The target is a bacterial HMA domain-containing protein; the sequence used here may represent just one of its domains. The site under study is a surface formed by β-strands and their adjoining loops, and the binder is an antibody Fv.

Target sequence: MKATLQIANQNFKGSQEVINRCLNRIMEVRVLEINLKEQIIAVDYAKPSVYERIKNELNSLGLAVGELEPLK

Starting design: VH: EVQLVQSGAEVKKPGASVKVSCKASGYTSTIYYVHWVRQAPGQGLEWIGGISTRLGLPFYRRKFQGRVTMTADTSTSTVYMELSSLRSEDTAVYYCARRDTEKDDRWYWGQGTLVTVSS VL: DVQVTQSPSSLSASVGDRVTITCRSSESVTGIDGENYLSWYLHKPGKAPQLLIYEGSKRLSGVPDRFSGSGSGTDFTLTISSLQPEDFATYYCQQYYQYPWTFGQGTKVEIK

Outcomes are deduced from how a structure prediction model scores the interface, so structures and outcomes alike are computed, not measured. Numbering is sequential along each chain. Binder residues are marked VH or VL, and unmarked residues belong to the target. Each trial is built on and compared with the baseline, the best design up to that point.

Trial 1 pairs VL Gln98Phe with VL Tyr99Arg in CDR-L3 and ranks far worse. In the baseline, VL Gln98 rests against Ala8, while VL Tyr99 lies across Gln6, Gln39 and Ile40 and hydrogen-bonds to the Glu38 backbone. A flexible, charged arginine is probably a poor substitute for that ring, although the variant cannot be reliably placed on the target.

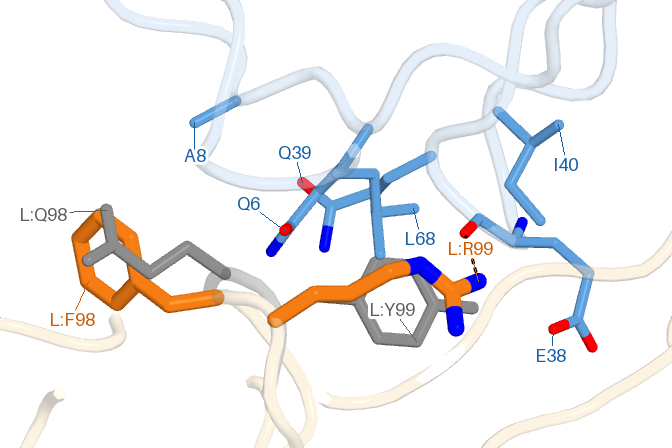
VL Tyr99Arg and VL Gln98Phe, with old side chains in gray, new ones in orange, and target Gln6, Ala8, Glu38, Gln39 and Ile40 in blue. Here and below, any dashes link polar atoms that lie close in one sampled model; a bond that most other predictions lack is treated as absent in the text.

Trial 2, VH Ile31Ser with VL Gln98Phe, is inferior by the score. Either residue at VH 31 in CDR-H1 only grazes Glu33, and the phenylalanine keeps the Ala8 contact. Elsewhere, contacts form with Glu69 and Lys37, those around Asn9 rearrange, and VH Tyr33 stops packing against Glu33. These mixed changes offer no clear explanation.

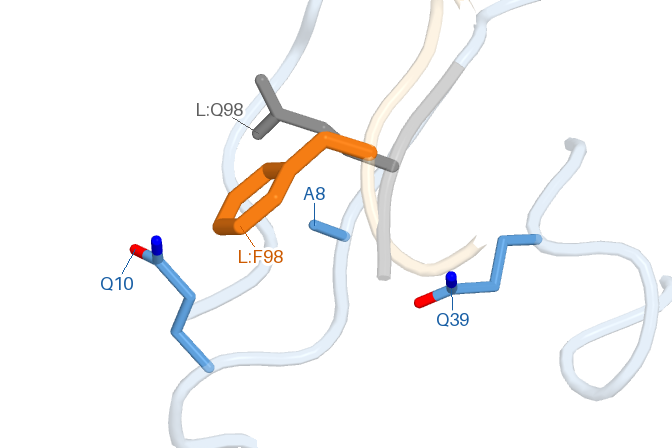
VL Gln98Phe beside target Ala8, Gln10 and Gln39.

In trial 3, VH Tyr33His and VL Tyr96Pro together rank worse. No dependable pose emerges. In the baseline, VH Tyr33 of CDR-H1 hydrogen-bonds to Glu33 and packs against it, Asn35, Glu38 and Ile40, a span that the smaller histidine may not cover. The backbone of VL Tyr96 bonds to Asn9 and Gln39, and proline could distort this stretch of CDR-L3.

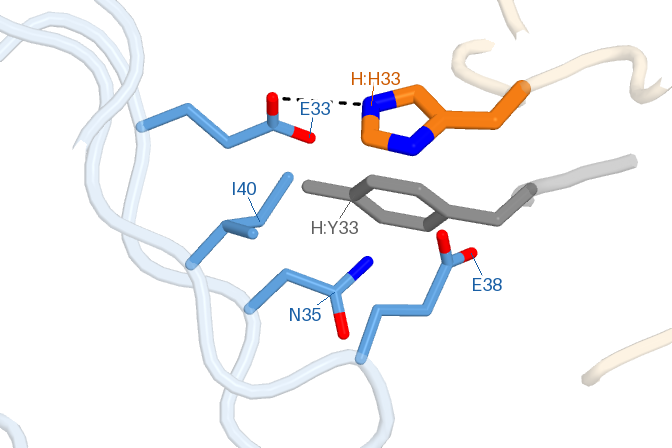
VH Tyr33His among target Glu33, Asn35, Glu38 and Ile40.

Trial 4 combines VH Leu55Trp, VH Asp105Tyr and VL Tyr37Leu, and the result is far inferior by the score. The original residues respectively pack against Leu32 and Glu33, form a salt bridge with Lys37, and lean on Asn9. The variant's placement is uncertain, but tyrosine cannot keep the CDR-H3 charge pair, and tryptophan may crowd CDR-H2 against the strand.

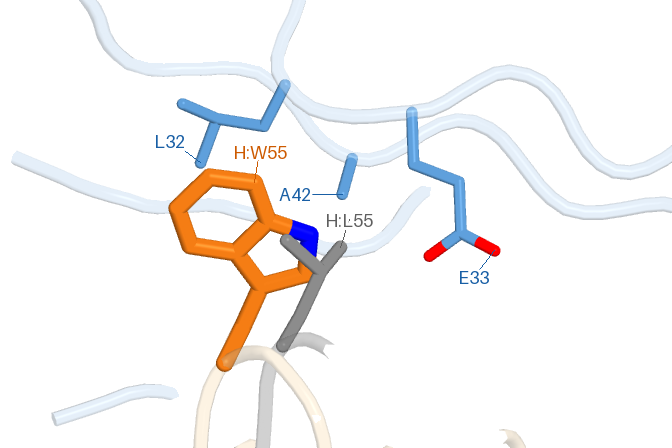
VH Leu55Trp near target Leu32, Glu33 and Ala42.

With VH Leu57Thr and VH Asp105Lys, trial 5 ranks much worse. The model finds no convincing arrangement. Threonine offers less nonpolar surface where the CDR-H2 leucine meets Lys2 and Leu71, and lysine puts a positive charge where the aspartate pairs with Lys37. Either could contribute.

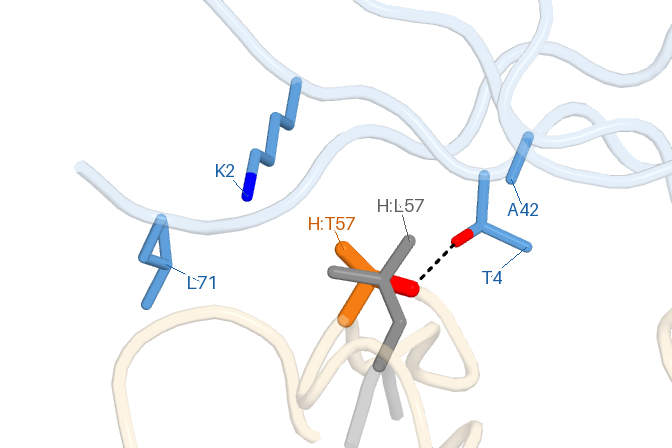
VH Leu57Thr with target Lys2, Thr4, Ala42 and Leu71.

Trial 6 introduces VH Leu57Asp, VH Pro58Thr and VL Tyr97Leu and is greatly inferior by the score. Only the old contacts can be trusted here. Aspartate would bring charge to the leucine's packing site, and losing the proline, which just brushes Thr4, may loosen CDR-H2. VL Tyr97 packs against Ala8 and bonds through its backbone to Asn9 and Gln39, an arrangement that leucine might disturb.

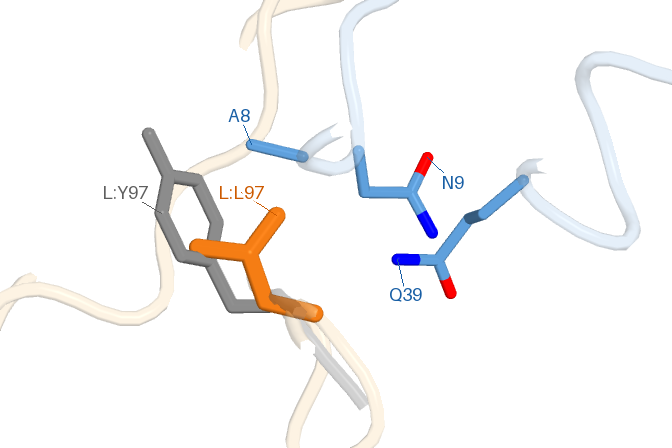
VL Tyr97Leu, with the variant superimposed on the earlier design's pose, near target Ala8, Asn9 and Gln39.

Trial 7 pairs VL Tyr37Gly with VL Trp101Arg and ranks better. Glycine gives up the CDR-L1 packing against Asn9, and the backbones of VL Tyr96 and VL Tyr97 lose their bonds to that residue. In CDR-L3, arginine preserves the tryptophan's hydrogen bond to Gln39, while VH Ser52 gains one to Glu33. A positive charge may suit nearby Glu38, or removing bulk may let the Fv settle differently, but the two mutations are not tested apart. Both enter the baseline.

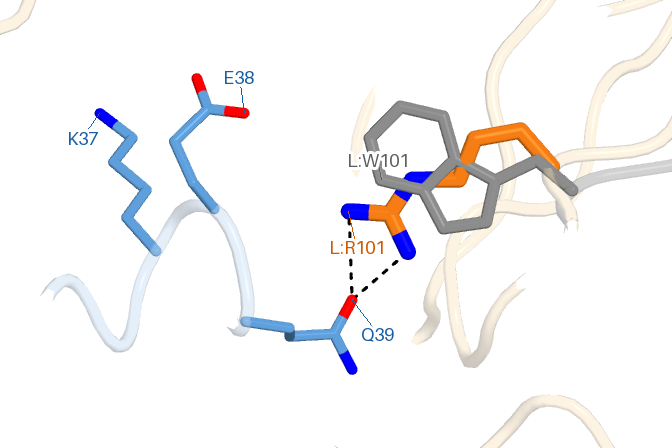
VL Trp101Arg beside target Lys37, Glu38 and Gln39.

In trial 8, VH Trp107Glu and VL Gln98Thr give a design that is inferior by the score. Glutamate loses the tryptophan's marginal contact with Glu38, whereas threonine skims Ala8 and Gln39 as glutamine does. VL Arg101 exchanges its Gln39 bond for a salt bridge with Glu38, VH Ser52 releases Glu33, and VH Arg99 no longer packs against Lys37. The new charge pair apparently does not offset these losses.

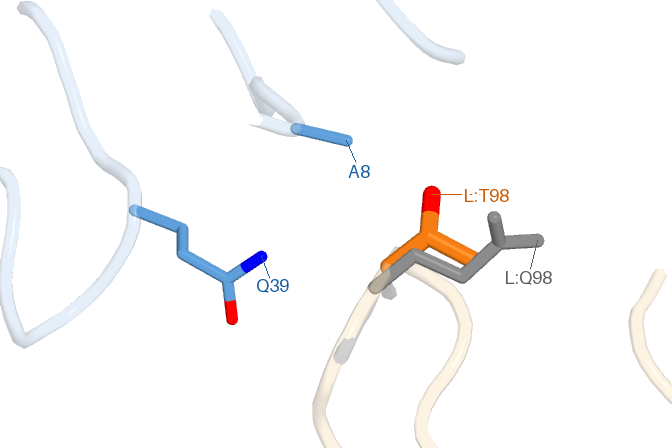
VL Gln98Thr next to target Ala8 and Gln39.

Trial 9, comprising VH Tyr33Asn, VL Tyr99His and VL Arg101Gln, ranks far worse. The Fv adopts a different pose: VH Asn33 meets Leu68 and Glu69, VL His99 lies against Thr4, and VL Gln101 reaches Pro70 and Leu71. All three replaced residues engage the Glu38–Ile40 segment, which suggests that together they help set the baseline's orientation.

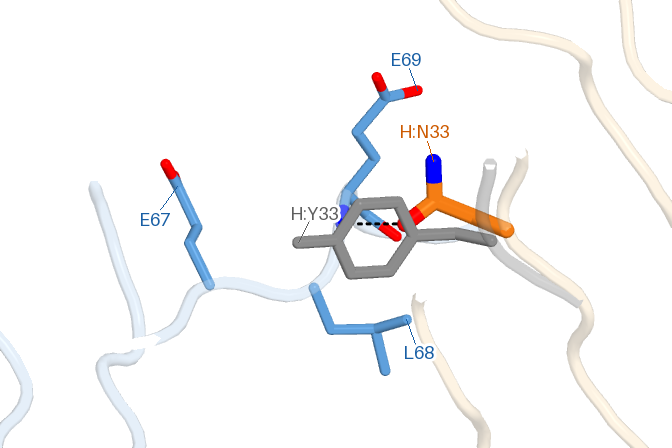
VH Tyr33Asn, with the old binder superimposed on the new pose, near target Glu67, Leu68 and Glu69.

Trial 10 combines VH Asp104Ser, VL Ile32Ser and VL Gln98Thr, and the result is superior by the score. In CDR-L1, isoleucine packing against Asn11 and Lys13 gives way to serine hydrogen bonds with Asn11 and the Gln10 backbone. A small hydroxyl side chain plausibly suits this polar loop, although its effect is not isolated. VH Ser104 gains a faint contact with Lys37, VL Thr98 stays peripheral, and VH Phe59 leaves Thr4. All three mutations are carried forward.

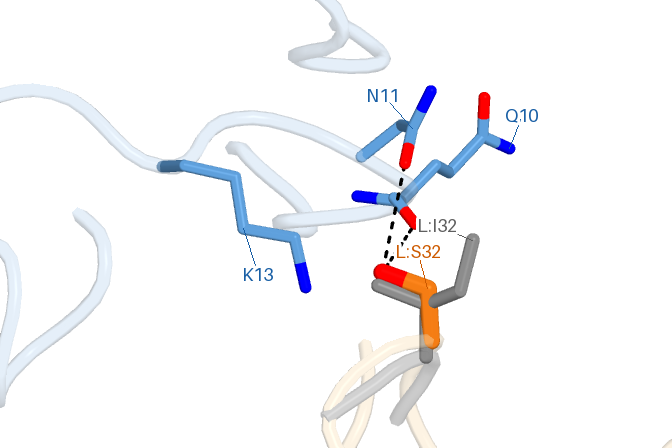
VL Ile32Ser with target Gln10, Asn11 and Lys13.

With VH Glu102Ser and VL Ser32Ile, trial 11 ranks worse. The restored isoleucine packs against Asn11 without the serine's hydrogen bonds, consistent with a preference for a polar residue there. However, the CDR-H3 mutation also removes light contacts with Asn35 and Lys37, along with a negative charge near that lysine.

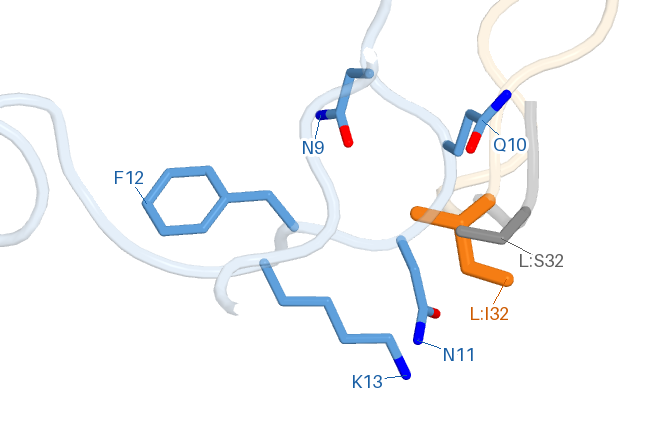
VL Ser32Ile alongside target Asn9, Gln10, Asn11, Phe12 and Lys13.

Trial 12 introduces VH Arg99Tyr and VH Glu102Gln into CDR-H3 and is far inferior by the score. The variant's pose is unresolved. Although VH Arg99 sits close to the like charge of Lys37, it also packs against that residue and forms a salt bridge with Glu38. Losing the bridge may outweigh any relief of repulsion, and neutralizing VH Glu102 may add to the cost.

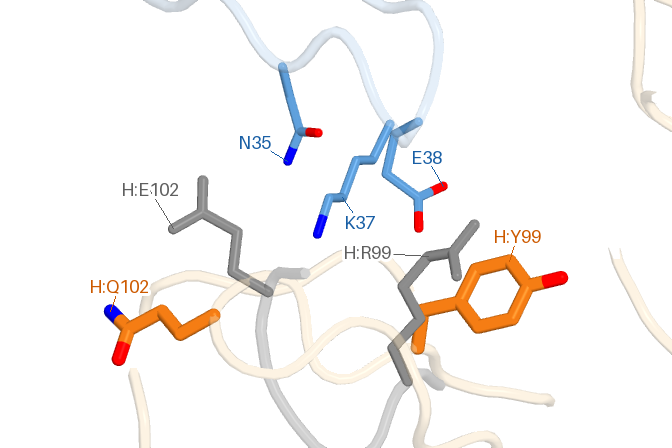
VH Arg99Tyr and VH Glu102Gln near target Asn35, Lys37 and Glu38.

In trial 13, VH Tyr33Leu, VH Leu57Tyr and VL Tyr99Asn rank much worse as a set. The complex is not modelled with confidence. Both aromatic rings against Ile40 are removed, probably along with their hydrogen bonds to Glu33 and the Glu38 backbone. The new tyrosine may also fit poorly where leucine meets Lys2 and Thr4.

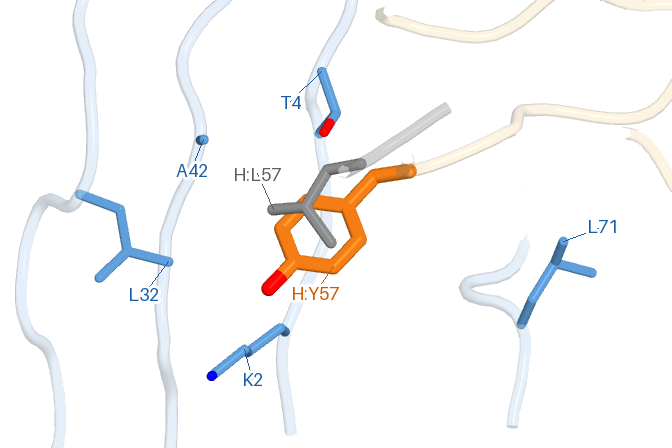
VH Leu57Tyr among target Lys2, Thr4, Leu32, Ala42 and Leu71.

Trial 14, VH Leu55Tyr with VH Asp105Glu and VL Tyr97Thr, is greatly inferior by the score. Glutamate keeps the Lys37 salt bridge, and threonine keeps the backbone bond to Gln39. The tyrosine retains Leu32 but not Glu33, and neighbouring VH Arg54 loses both its bond to the Leu32 backbone and its salt bridge with Glu33, perhaps because the larger ring displaces CDR-H2. VL Ser32 also trades its bond to the Gln10 backbone for one to Asn9.

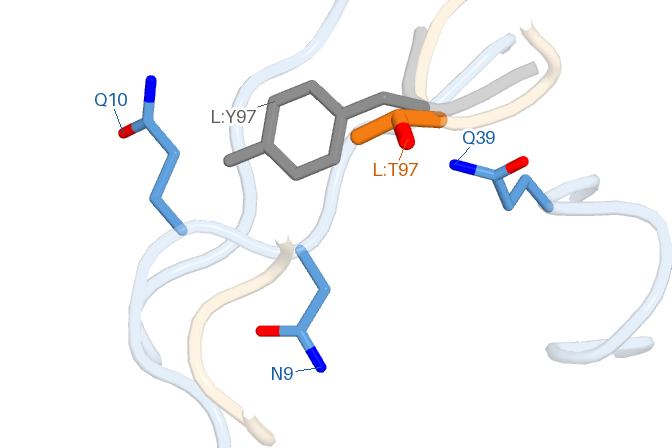
VL Tyr97Thr beside target Asn9, Gln10 and Gln39.

Trial 15 pairs VL Tyr97Val with VL Thr98Asn and ranks worse. Valine maintains the backbone bond to Gln39, and asparagine still grazes Ala8, though no longer Gln39. Such small differences do not explain the result; the tyrosine may help to shape CDR-L3.

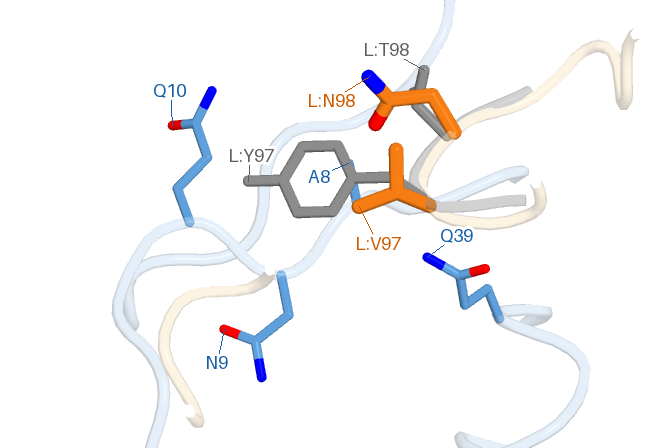
VL Tyr97Val and VL Thr98Asn with target Ala8, Asn9, Gln10 and Gln39.

The best design overall is that of trial 10, carrying VH Asp104Ser, VL Ile32Ser, VL Tyr37Gly, VL Gln98Thr and VL Trp101Arg. It ranks far better than the starting design, and its interface is predicted with moderate confidence.

Final design: VH: EVQLVQSGAEVKKPGASVKVSCKASGYTSTIYYVHWVRQAPGQGLEWIGGISTRLGLPFYRRKFQGRVTMTADTSTSTVYMELSSLRSEDTAVYYCARRDTEKSDRWYWGQGTLVTVSS VL: DVQVTQSPSSLSASVGDRVTITCRSSESVTGSDGENGLSWYLHKPGKAPQLLIYEGSKRLSGVPDRFSGSGSGTDFTLTISSLQPEDFATYYCQQYYTYPRTFGQGTKVEIK

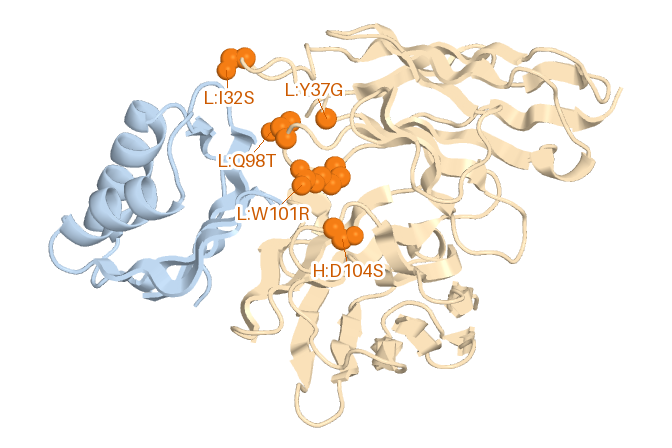
The whole final complex, with the target in pale blue, the binder in pale orange and side chains that differ from the start as orange spheres.

The predictions favor an interface centred on target Leu32–Ile40, although every trial changes several residues, so preferences at single positions remain inferences. Tyrosines at VH 33 and VL 99 supply both aromatic packing around Ile40 and hydrogen bonds. Complementary charges surround them: VH Arg54 for Glu33, VH Arg99 for Glu38 and VH Asp105 for Lys37. Hydrogen-bonding side chains at VH Ser52, VH His35 and VL Arg101 serve Glu33, Glu38 and Gln39, respectively. Leucines at VH 55 and VH 57, with VH Phe59, cover the strands, while the backbones of VH Pro58, VH Tyr60 and VL Tyr97 bond to Thr4, Gln6 and Gln39. A small polar residue appears to suit VL 32, opposite Gln10 and Asn11, and the Asn9 contacts seem dispensable when VL Gly37 accompanies VL Arg101.

The predictions disfavor combinations that replace the two central tyrosines, remove or reverse the salt-bridging charges, exchange the CDR-H2 leucines for aromatic or polar residues, or substitute VL Tyr97, even where its backbone bond survives.